# Reading a nanobody's interface with a DUF4911 protein

The starting design is a 126-residue nanobody that sits against helices and an adjoining loop of its target, a DUF4911 domain-containing protein from Rhodospirillales. All structures and outcomes here are computed rather than measured, so real binding may differ.

Target: MELVYVYPAERGRGVEAEIVGILRDRFGTVVQTGREERDAERGDRMDVLVTLEVSNDKVEAALTALRAHPLVIDAAARSFGERV

Starting binder, numbered sequentially along the chain: EVQLLESGGGEVQPGGSLRLSCAASGFTFSFSYMSWYRQAPGKQREWVSTISTGGYTNYAESVKGRFTISRDNAKNTLYLQMSSLRAEDTAVYYCAAVDLGPVDDPSVDRDNFPYWGQGTLVTVKP

Modelled complex:
């Protein structure tokens, strides 16, 4: 299962290391599969969108941890493009 | 049993300072995100601040630059240092915990997270 979360770029990339570390320590195999920096709506903020892969049975717990992190603006689960 | 016990509330003059404490037990404190919330009379409970396991913090806009959240994992204690207090800061302050501990620990009832404390009253008077 693919998870996505967003955090403000100005808060520094160390957020990604903390999140991966927490998720691996708590939920086992977690792989960061993508990272994208973008302006928020041509706004006054740069955001980072991070993509993770987690085991299907850990998705709900991982989303709870992501959404509770103080720097995470948004988090969601989505299917890989190959899933039906 | 998970317990969160807030203390340090009281009456203070405008511009004053207080430090709130939240003593935690019944879970692995270092594996949790910890938050402060507050509720003024007649208002909805509002988020104040959250601290991650590794010390990343965020604050509601209304308290940025005046309040500091911190934690002492050796003492299982969460803190909120409040400075430059204003009348609008008058509220009951609540500690809250999200347990991110190792999965499959049957001694912790994860269906009850987040856990809440009983609250401590802060009154800012002229």
């Amino acid at each position: 299962m693919e998870l996505v979360y967003v955090y403000p770029a100005e808060r520094g990339r160390g957020v990604e290391a903390e999140i991966v570390g927490i998720l691996r320590d708590r939920f086992g195999t977690v792989v960061q599969t993508g990272r994208e920096e973008r302006d928020a709506e041509r706004g006054d903020r740069m955001d980072v969108l991070v993509t993770l892969e987690v085991s299907n049975d850990k998705v709900e717990a991982a989303l709870t941890a992501l959404r509770a992190h103080p720097l995470v603006i948004d988090a969601a689960a989505r299917s890989f493009g190959e899933r039906v | 049993e998970v317990q969160l016990l807030e203390s340090g509330g009281g009456e203070v003059q405008p511009g004053g300072s207080l430090r709130l404490s939240c003593a935690a037990s019944g879970f692995t404190f270092s594996f949790s995100y910890m938050s402060w919330y507050r509720q003024a009379p007649g208002k909805q409970r509002e988020w104040v601040s959250t601290i991650s396991t590794g010390g990343y913090t965020n604050y509601a806009e209304s308290v940025k630059g005046r309040f500091t959240i911190s934690r002492d994992n050796a003492k299982n204690t969460l803190y909120l240092q409040m400075s430059s207090l204003r009348a609008e800061d008058t509220a009951v302050y609540y500690c809250a915990a999200v347990d991110l501990g190792p999965v499959d620990d049957p001694s912790v009832d994860r269906d009850n997270f987040p856990y809440w404390g009983q609250g401590t009253l802060v009154t800012v008077k002229p």

The binder's CDR2 lies across target Arg11, Gly14, Val15 and Glu18 and the loop from His69 to Leu71. Tyr33 of CDR1 rests on target Ile22, Ala68 and His69, while CDR3 reaches target Ile22, Arg26, Phe27, Ala65 and Ala68. Each round edits the incumbent, the best design so far.

## The surface around target Ile22 and Arg26

In round 1, predicted binding after Leu100→His deteriorates. This CDR3 leucine lies against target Ile22 and Ala65, whereas the histidine variant cannot be placed reliably. A polar ring probably suits these nonpolar partners less well, and leucine stays.

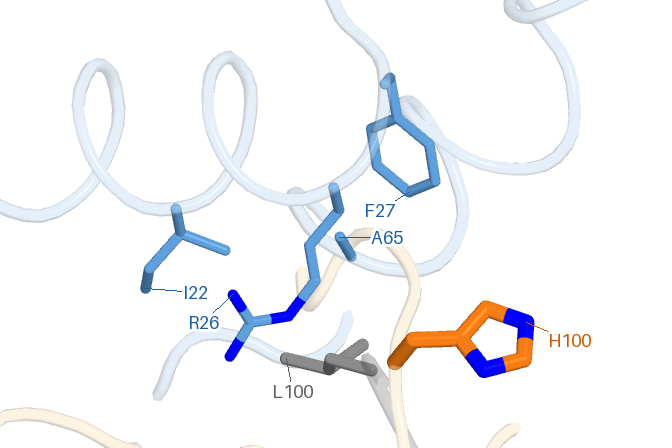
Leu100→His is overlaid on the earlier pose near target Ile22 and Ala65, with the old side chain gray, the new one orange and target residues blue. Dashes in these pictures mark polar contacts in a single prediction; the text counts only contacts that most of the models share.

In round 2, the binder with Tyr33→Phe is predicted to bind far more avidly than the incumbent. Both rings touch target Ile22, Ala68 and His69, and elsewhere the backbone of binder Gly101 gains a hydrogen bond to target Arg26. The edit removes only a hydroxyl, a group that is costly to bury without a partner, which may explain the gain. Phe33 is carried forward.

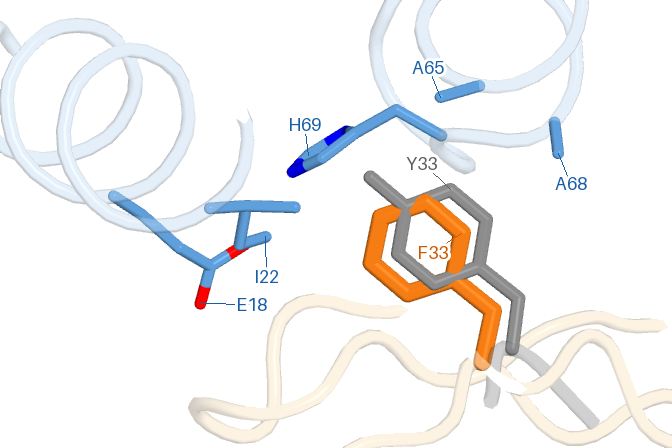
Tyr33→Phe is shown with target Ile22, Ala68 and His69.

Round 3, Gly55→Leu/Asp99→Glu/Gly101→Arg, is expected to weaken binding. Position 55 in CDR2 still grazes target Glu18. In CDR3, position 99 loses its faint contact with target Arg26, and position 101 loses its hydrogen bond to that residue. New contacts from binder Thr53 to target Glu18 and binder Val98 to target Ala68 do not compensate. Repulsion between the arginines may contribute, but no edit is isolated, and all are dropped.

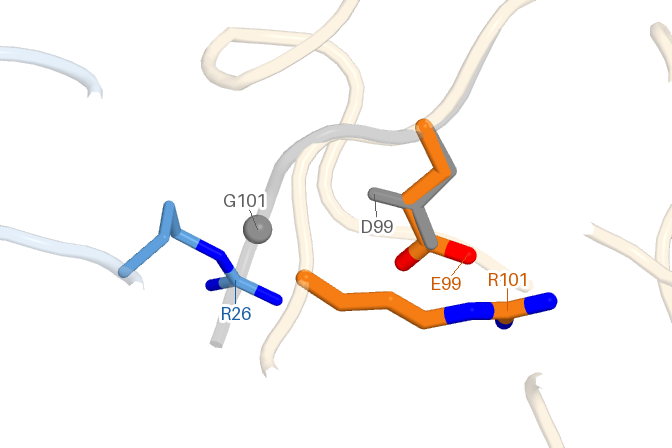
Gly101→Arg and Asp99→Glu appear near target Arg26, with the old binder overlaid on the new pose.

Applied to the incumbent in round 4, Phe31→Tyr/Val103→Asn/Asp111→Asn strongly disfavors predicted binding. Beforehand, Phe31 in CDR1 has no lasting contact, and Val103 and Asp111 in CDR3 only brush target Arg26. The variant has no dependable pose and is discarded. Such light contacts do not explain so large a loss.

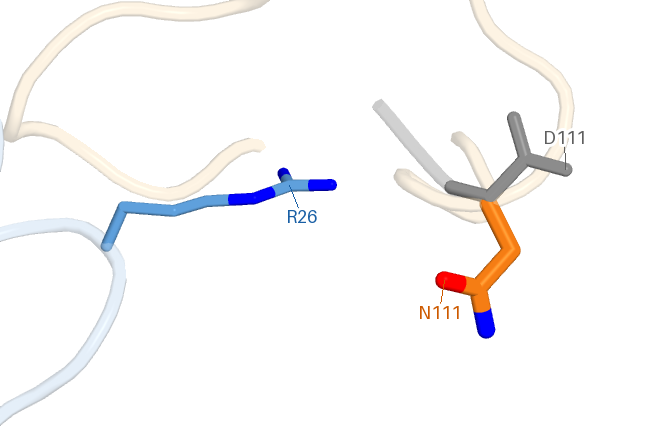
Asp111→Asn is overlaid on the earlier pose beside target Arg26.

## CDR2 along target Arg11 to Glu18

In round 5, computed binding after Tyr56→Asn is much weaker. The tyrosine covers target Gly14, Val15, Glu18 and Leu71 and hydrogen-bonds to the Val15 backbone, while the variant's placement is uncertain. Glycine leaves a helix surface open to a flat ring, and asparagine is probably too short to cover it. Tyr56 stays.

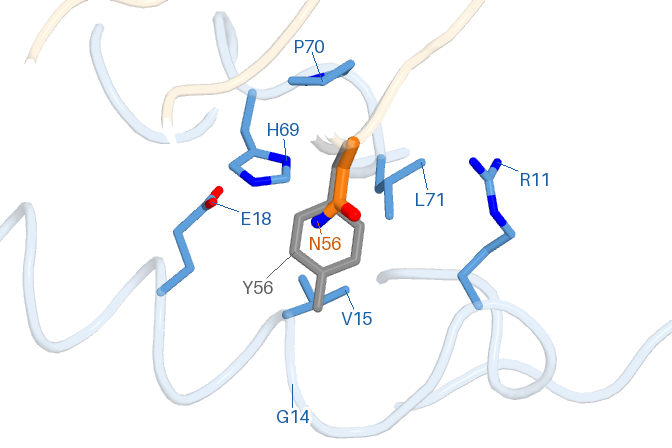
Tyr56→Asn is overlaid on the earlier pose near target Gly14, Val15, Glu18 and Leu71.

Round 6 brings Thr57→Asn/Asp111→Gln, and the binder is now predicted to bind more readily. Position 57 keeps its backbone hydrogen bond to target Arg11, and position 111 still skims target Arg26. These unchanged contacts leave the gain unexplained. Both edits join the incumbent.

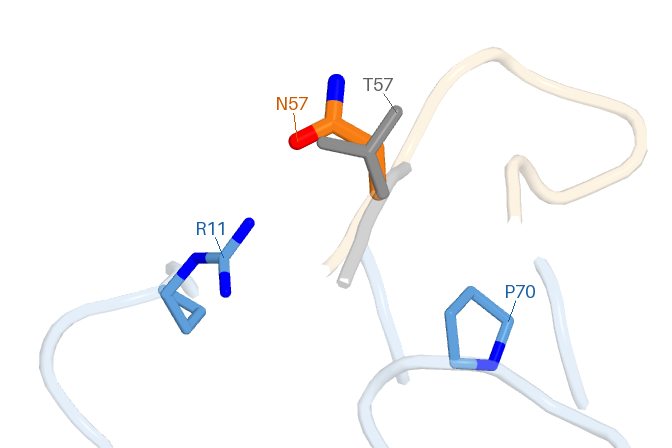
Thr57→Asn is shown with target Arg11 and Pro70.

## The margins of CDR3 and CDR1

In round 7, modelled binding after Pro102→Leu improves. This CDR3 position trades a glancing contact with target Asp25 for one with Arg26. Elsewhere, binder Phe31 settles onto target Ile22, Asp25 and Arg26, while binder Asn112 leaves target Thr64. Proline restricts the backbone, so replacing it may let the loops seat differently. Leu102 is kept.

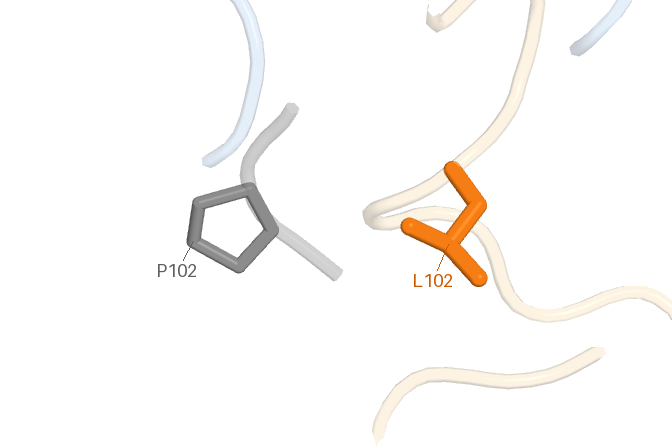
Pro102→Leu is shown with the old binder overlaid on the new pose and no target residue close enough to draw.

In round 8, the binder with Val98→Ile/Asp109→Ser/Phe113→Pro is expected to bind more avidly than the incumbent. Position 98 still grazes target Ala68, and positions 109 and 113 have no stable contact before or after. Binder Val108 comes to rest on target Thr64 as binder Asp104 leaves target Ala61. This suggests a reshaping of CDR3, though no single edit can be credited. All three are carried forward.

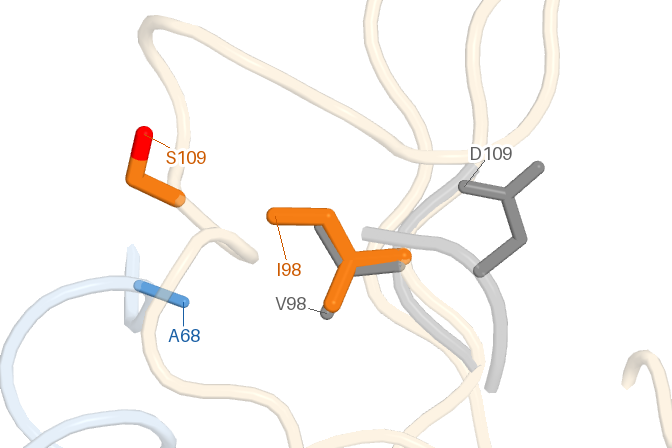
Val98→Ile and Asp109→Ser are shown with target Ala68.

Round 9, Ser30→Asp, is expected to leave binding about as it is. Neither side chain at this CDR1 position engages the target consistently, so the added charge probably has little to act on. The incumbent keeps Ser30.

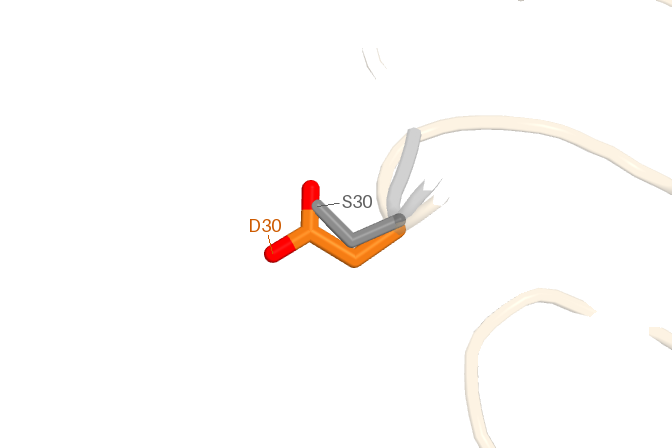
Ser30→Asp is shown with no target residue near enough to draw.

## CDR2 between target Glu18 and Pro70

Applied to the incumbent in round 10, Thr50→Trp/Thr53→Ile/Asn58→Tyr strongly disfavors computed binding. Position 50 still meets target Pro70, and position 53 adds target Glu18 to its contact with Ile22. Binder Asn58 lies against target Pro70 and hydrogen-bonds to its backbone, whereas tyrosine merely brushes target Arg11, Pro70 and Leu71. Binder Phe33 gains contact with target Pro70, and binder Arg110 bonds to the target His69 backbone. The lost bond and added bulk may outweigh these gains, and the set is dropped.

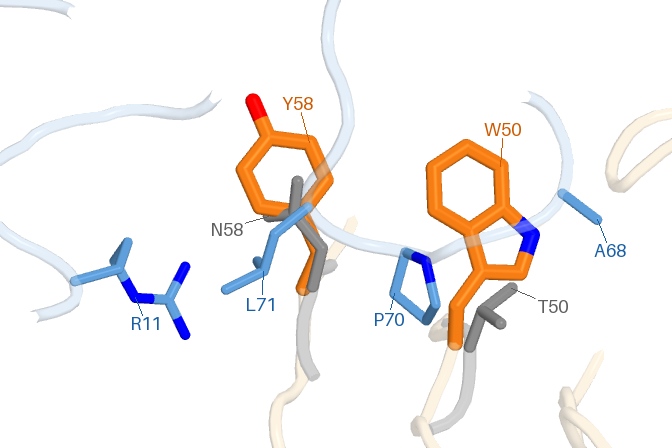
Asn58→Tyr and Thr50→Trp appear with target Arg11, Ala68, Pro70 and Leu71.

In round 11, predicted binding after Ser52→Leu is much weaker. The serine hydrogen-bonds to target Glu18 while tucked against His69 and Pro70, and the variant finds no reliable pose. Leucine lacks the hydroxyl and needs more room, and either difference could be responsible. Serine stays.

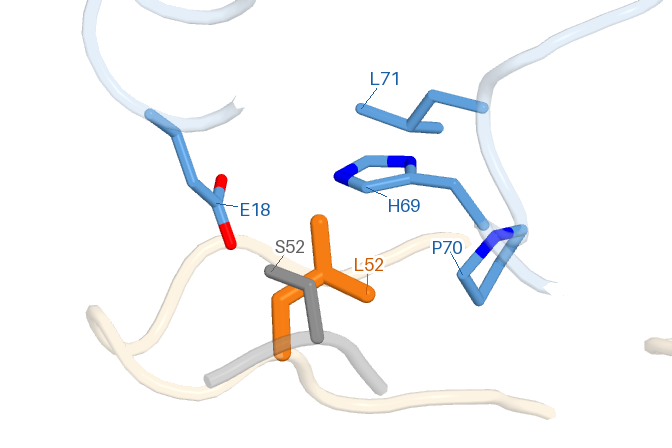
Ser52→Leu is shown with target Glu18, His69 and Pro70.

Round 12 brings Gly54→Lys/Tyr56→Glu/Val103→Thr, and the binder is now expected to bind far less readily. Position 54 keeps its backbone bond to target Glu18 and adds packing there. Glu56 forms a salt bridge with target Arg11 and still touches Leu71, but gives up tyrosine's hold on Gly14, Val15 and Glu18. Binder Val103 by now nestles among target Phe27, Ala61, Thr64 and Ala65, of which threonine retains only Thr64.

Elsewhere, binder Gly101 loses its bond to target Arg26, while binder Thr53 and Asn58 gain contacts with target Glu18 and Leu71, respectively. The new interactions seem a poor exchange for the lost packing, consistent with round 5, and none of the edits is kept.

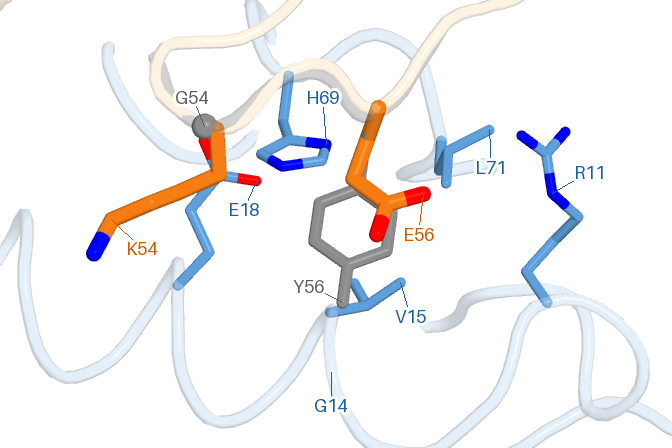
Tyr56→Glu and Gly54→Lys appear with target Arg11, Gly14, Val15, Glu18 and Leu71.

In round 13, modelled binding after Ser52→Ala deteriorates sharply. Alanine cannot make serine's hydrogen bond to target Glu18, and this variant also lacks a trustworthy pose. Since small and large replacements both fare badly, the missing hydroxyl is a likelier cause than crowding alone. Ser52 is retained.

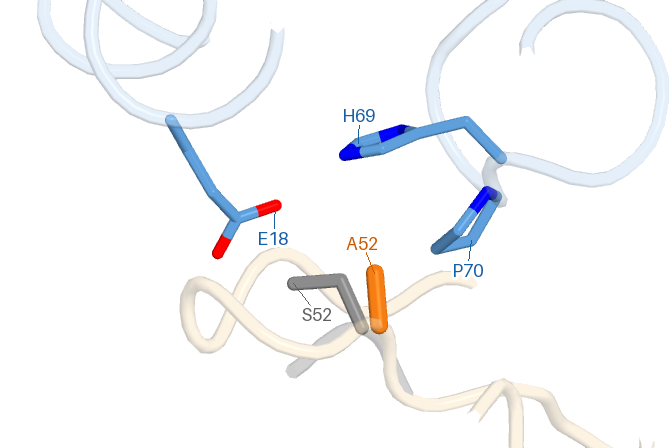
Ser52→Ala is overlaid on the earlier pose near target Glu18, His69 and Pro70.

## Across the helical face

In round 14, the binder with Asn57→Asp/Val103→Leu/Arg110→Ile is predicted to bind less avidly than the incumbent. Asp57 adds a salt bridge to its backbone bond with target Arg11. However, Leu103 keeps only target Phe27 and Ala65, position 110 loosens its contact with target Ala68, and binder Val108 leaves target Thor64. Poorer CDR3 packing plausibly outweighs the new charge pair, and the incumbent stands.

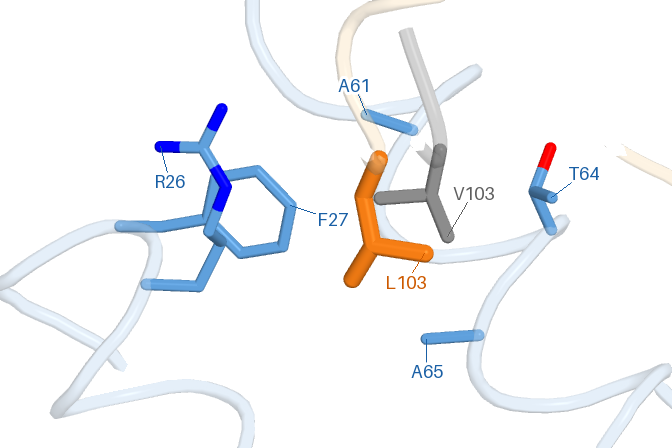
Val103→Leu is shown with target Phe27, Ala61, Thr64 and Ala65.

Round 15, Thr53→Ser, is expected to weaken binding greatly. This CDR2 threonine leans on target Ile22, while the serine variant cannot be positioned with confidence. Serine keeps the hydroxyl but lacks the methyl group, which may supply that packing or steady the loop. Thr53 stays.

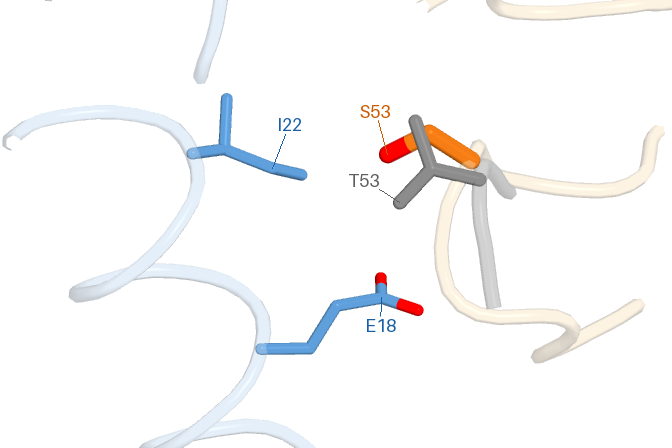
Thr53→Ser is overlaid on the earlier pose near target Glu18 and Ile22.

Applied to the incumbent in round 16, Thr50→Trp/Arg110→Tyr strongly disfavors predicted binding. Binder Thr50 and Arg110 rest on target Pro70 and Ala68, respectively, and the variant's pose is unresolved. Trp50 also features in round 10, which suggests crowding at the target loop, but it is never tested alone. Neither edit is kept.

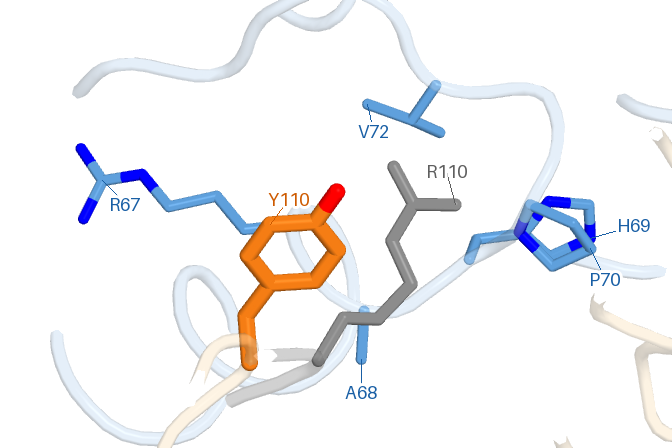
Arg110→Tyr is overlaid on the earlier pose near target Arg67, Ala68, His69 and Pro70.

## The whole interface

The best design is the incumbent from round 8, carrying Tyr33→Phe/Thr57→Asn/Val98→Ile/Pro102→Leu/Asp109→Ser/Asp111→Gln/Phe113→Pro. It is predicted to bind far better than the start, with a confidently modelled interface.

Final binder: EVQLLESGGGEVQPGGSLRLSCAASGFTFSFSFMSWYRQAPGKQREWVSTISTGGYNNYAESVKGRFTISRDNAKNTLYLQMSSLRAEDTAVYYCAAIDLGLVDDPSVSRQNPPYWGQGTLVTVKP

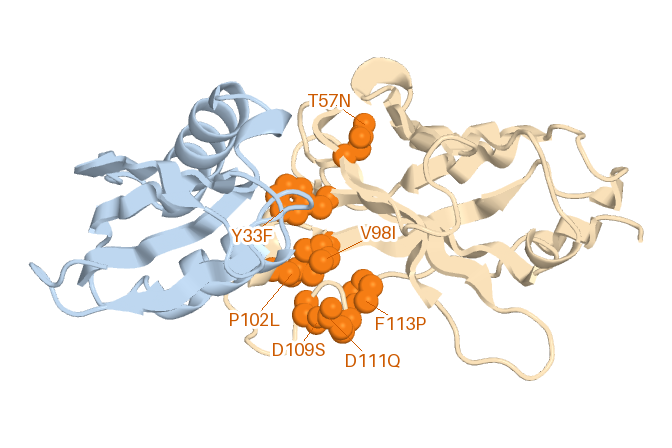
The final complex shows the target in pale blue and the binder in pale orange, with side chains that differ from the start as orange spheres.

The predictions favor a binder that covers target Ile22 with nonpolar groups, supplied by Phe31, Phe33, Thr53 and Leu100, with phenylalanine clearly preferred to tyrosine at 33. In CDR2 they favor the Ser52 hydroxyl facing target Glu18, the Tyr56 ring over target Gly14 and Val15, and probably compact Thr50 and Asn58 against target Pro70. In CDR3, Val103 fits beside target Phe27, while binder Asp104 and the backbone at 100 and 101 engage target Arg26, and binder Val108 and Arg110 cover target Thr64 and Ala68.

They disfavor removing the hydroxyl at binder position 52, the methyl at 53 or the ring at 56, and placing histidine at 100. Less certainly, because the evidence comes from combined edits, they argue against bulky aromatics beside target Pro70 and against gaining a salt bridge to target Arg11 at the expense of packing.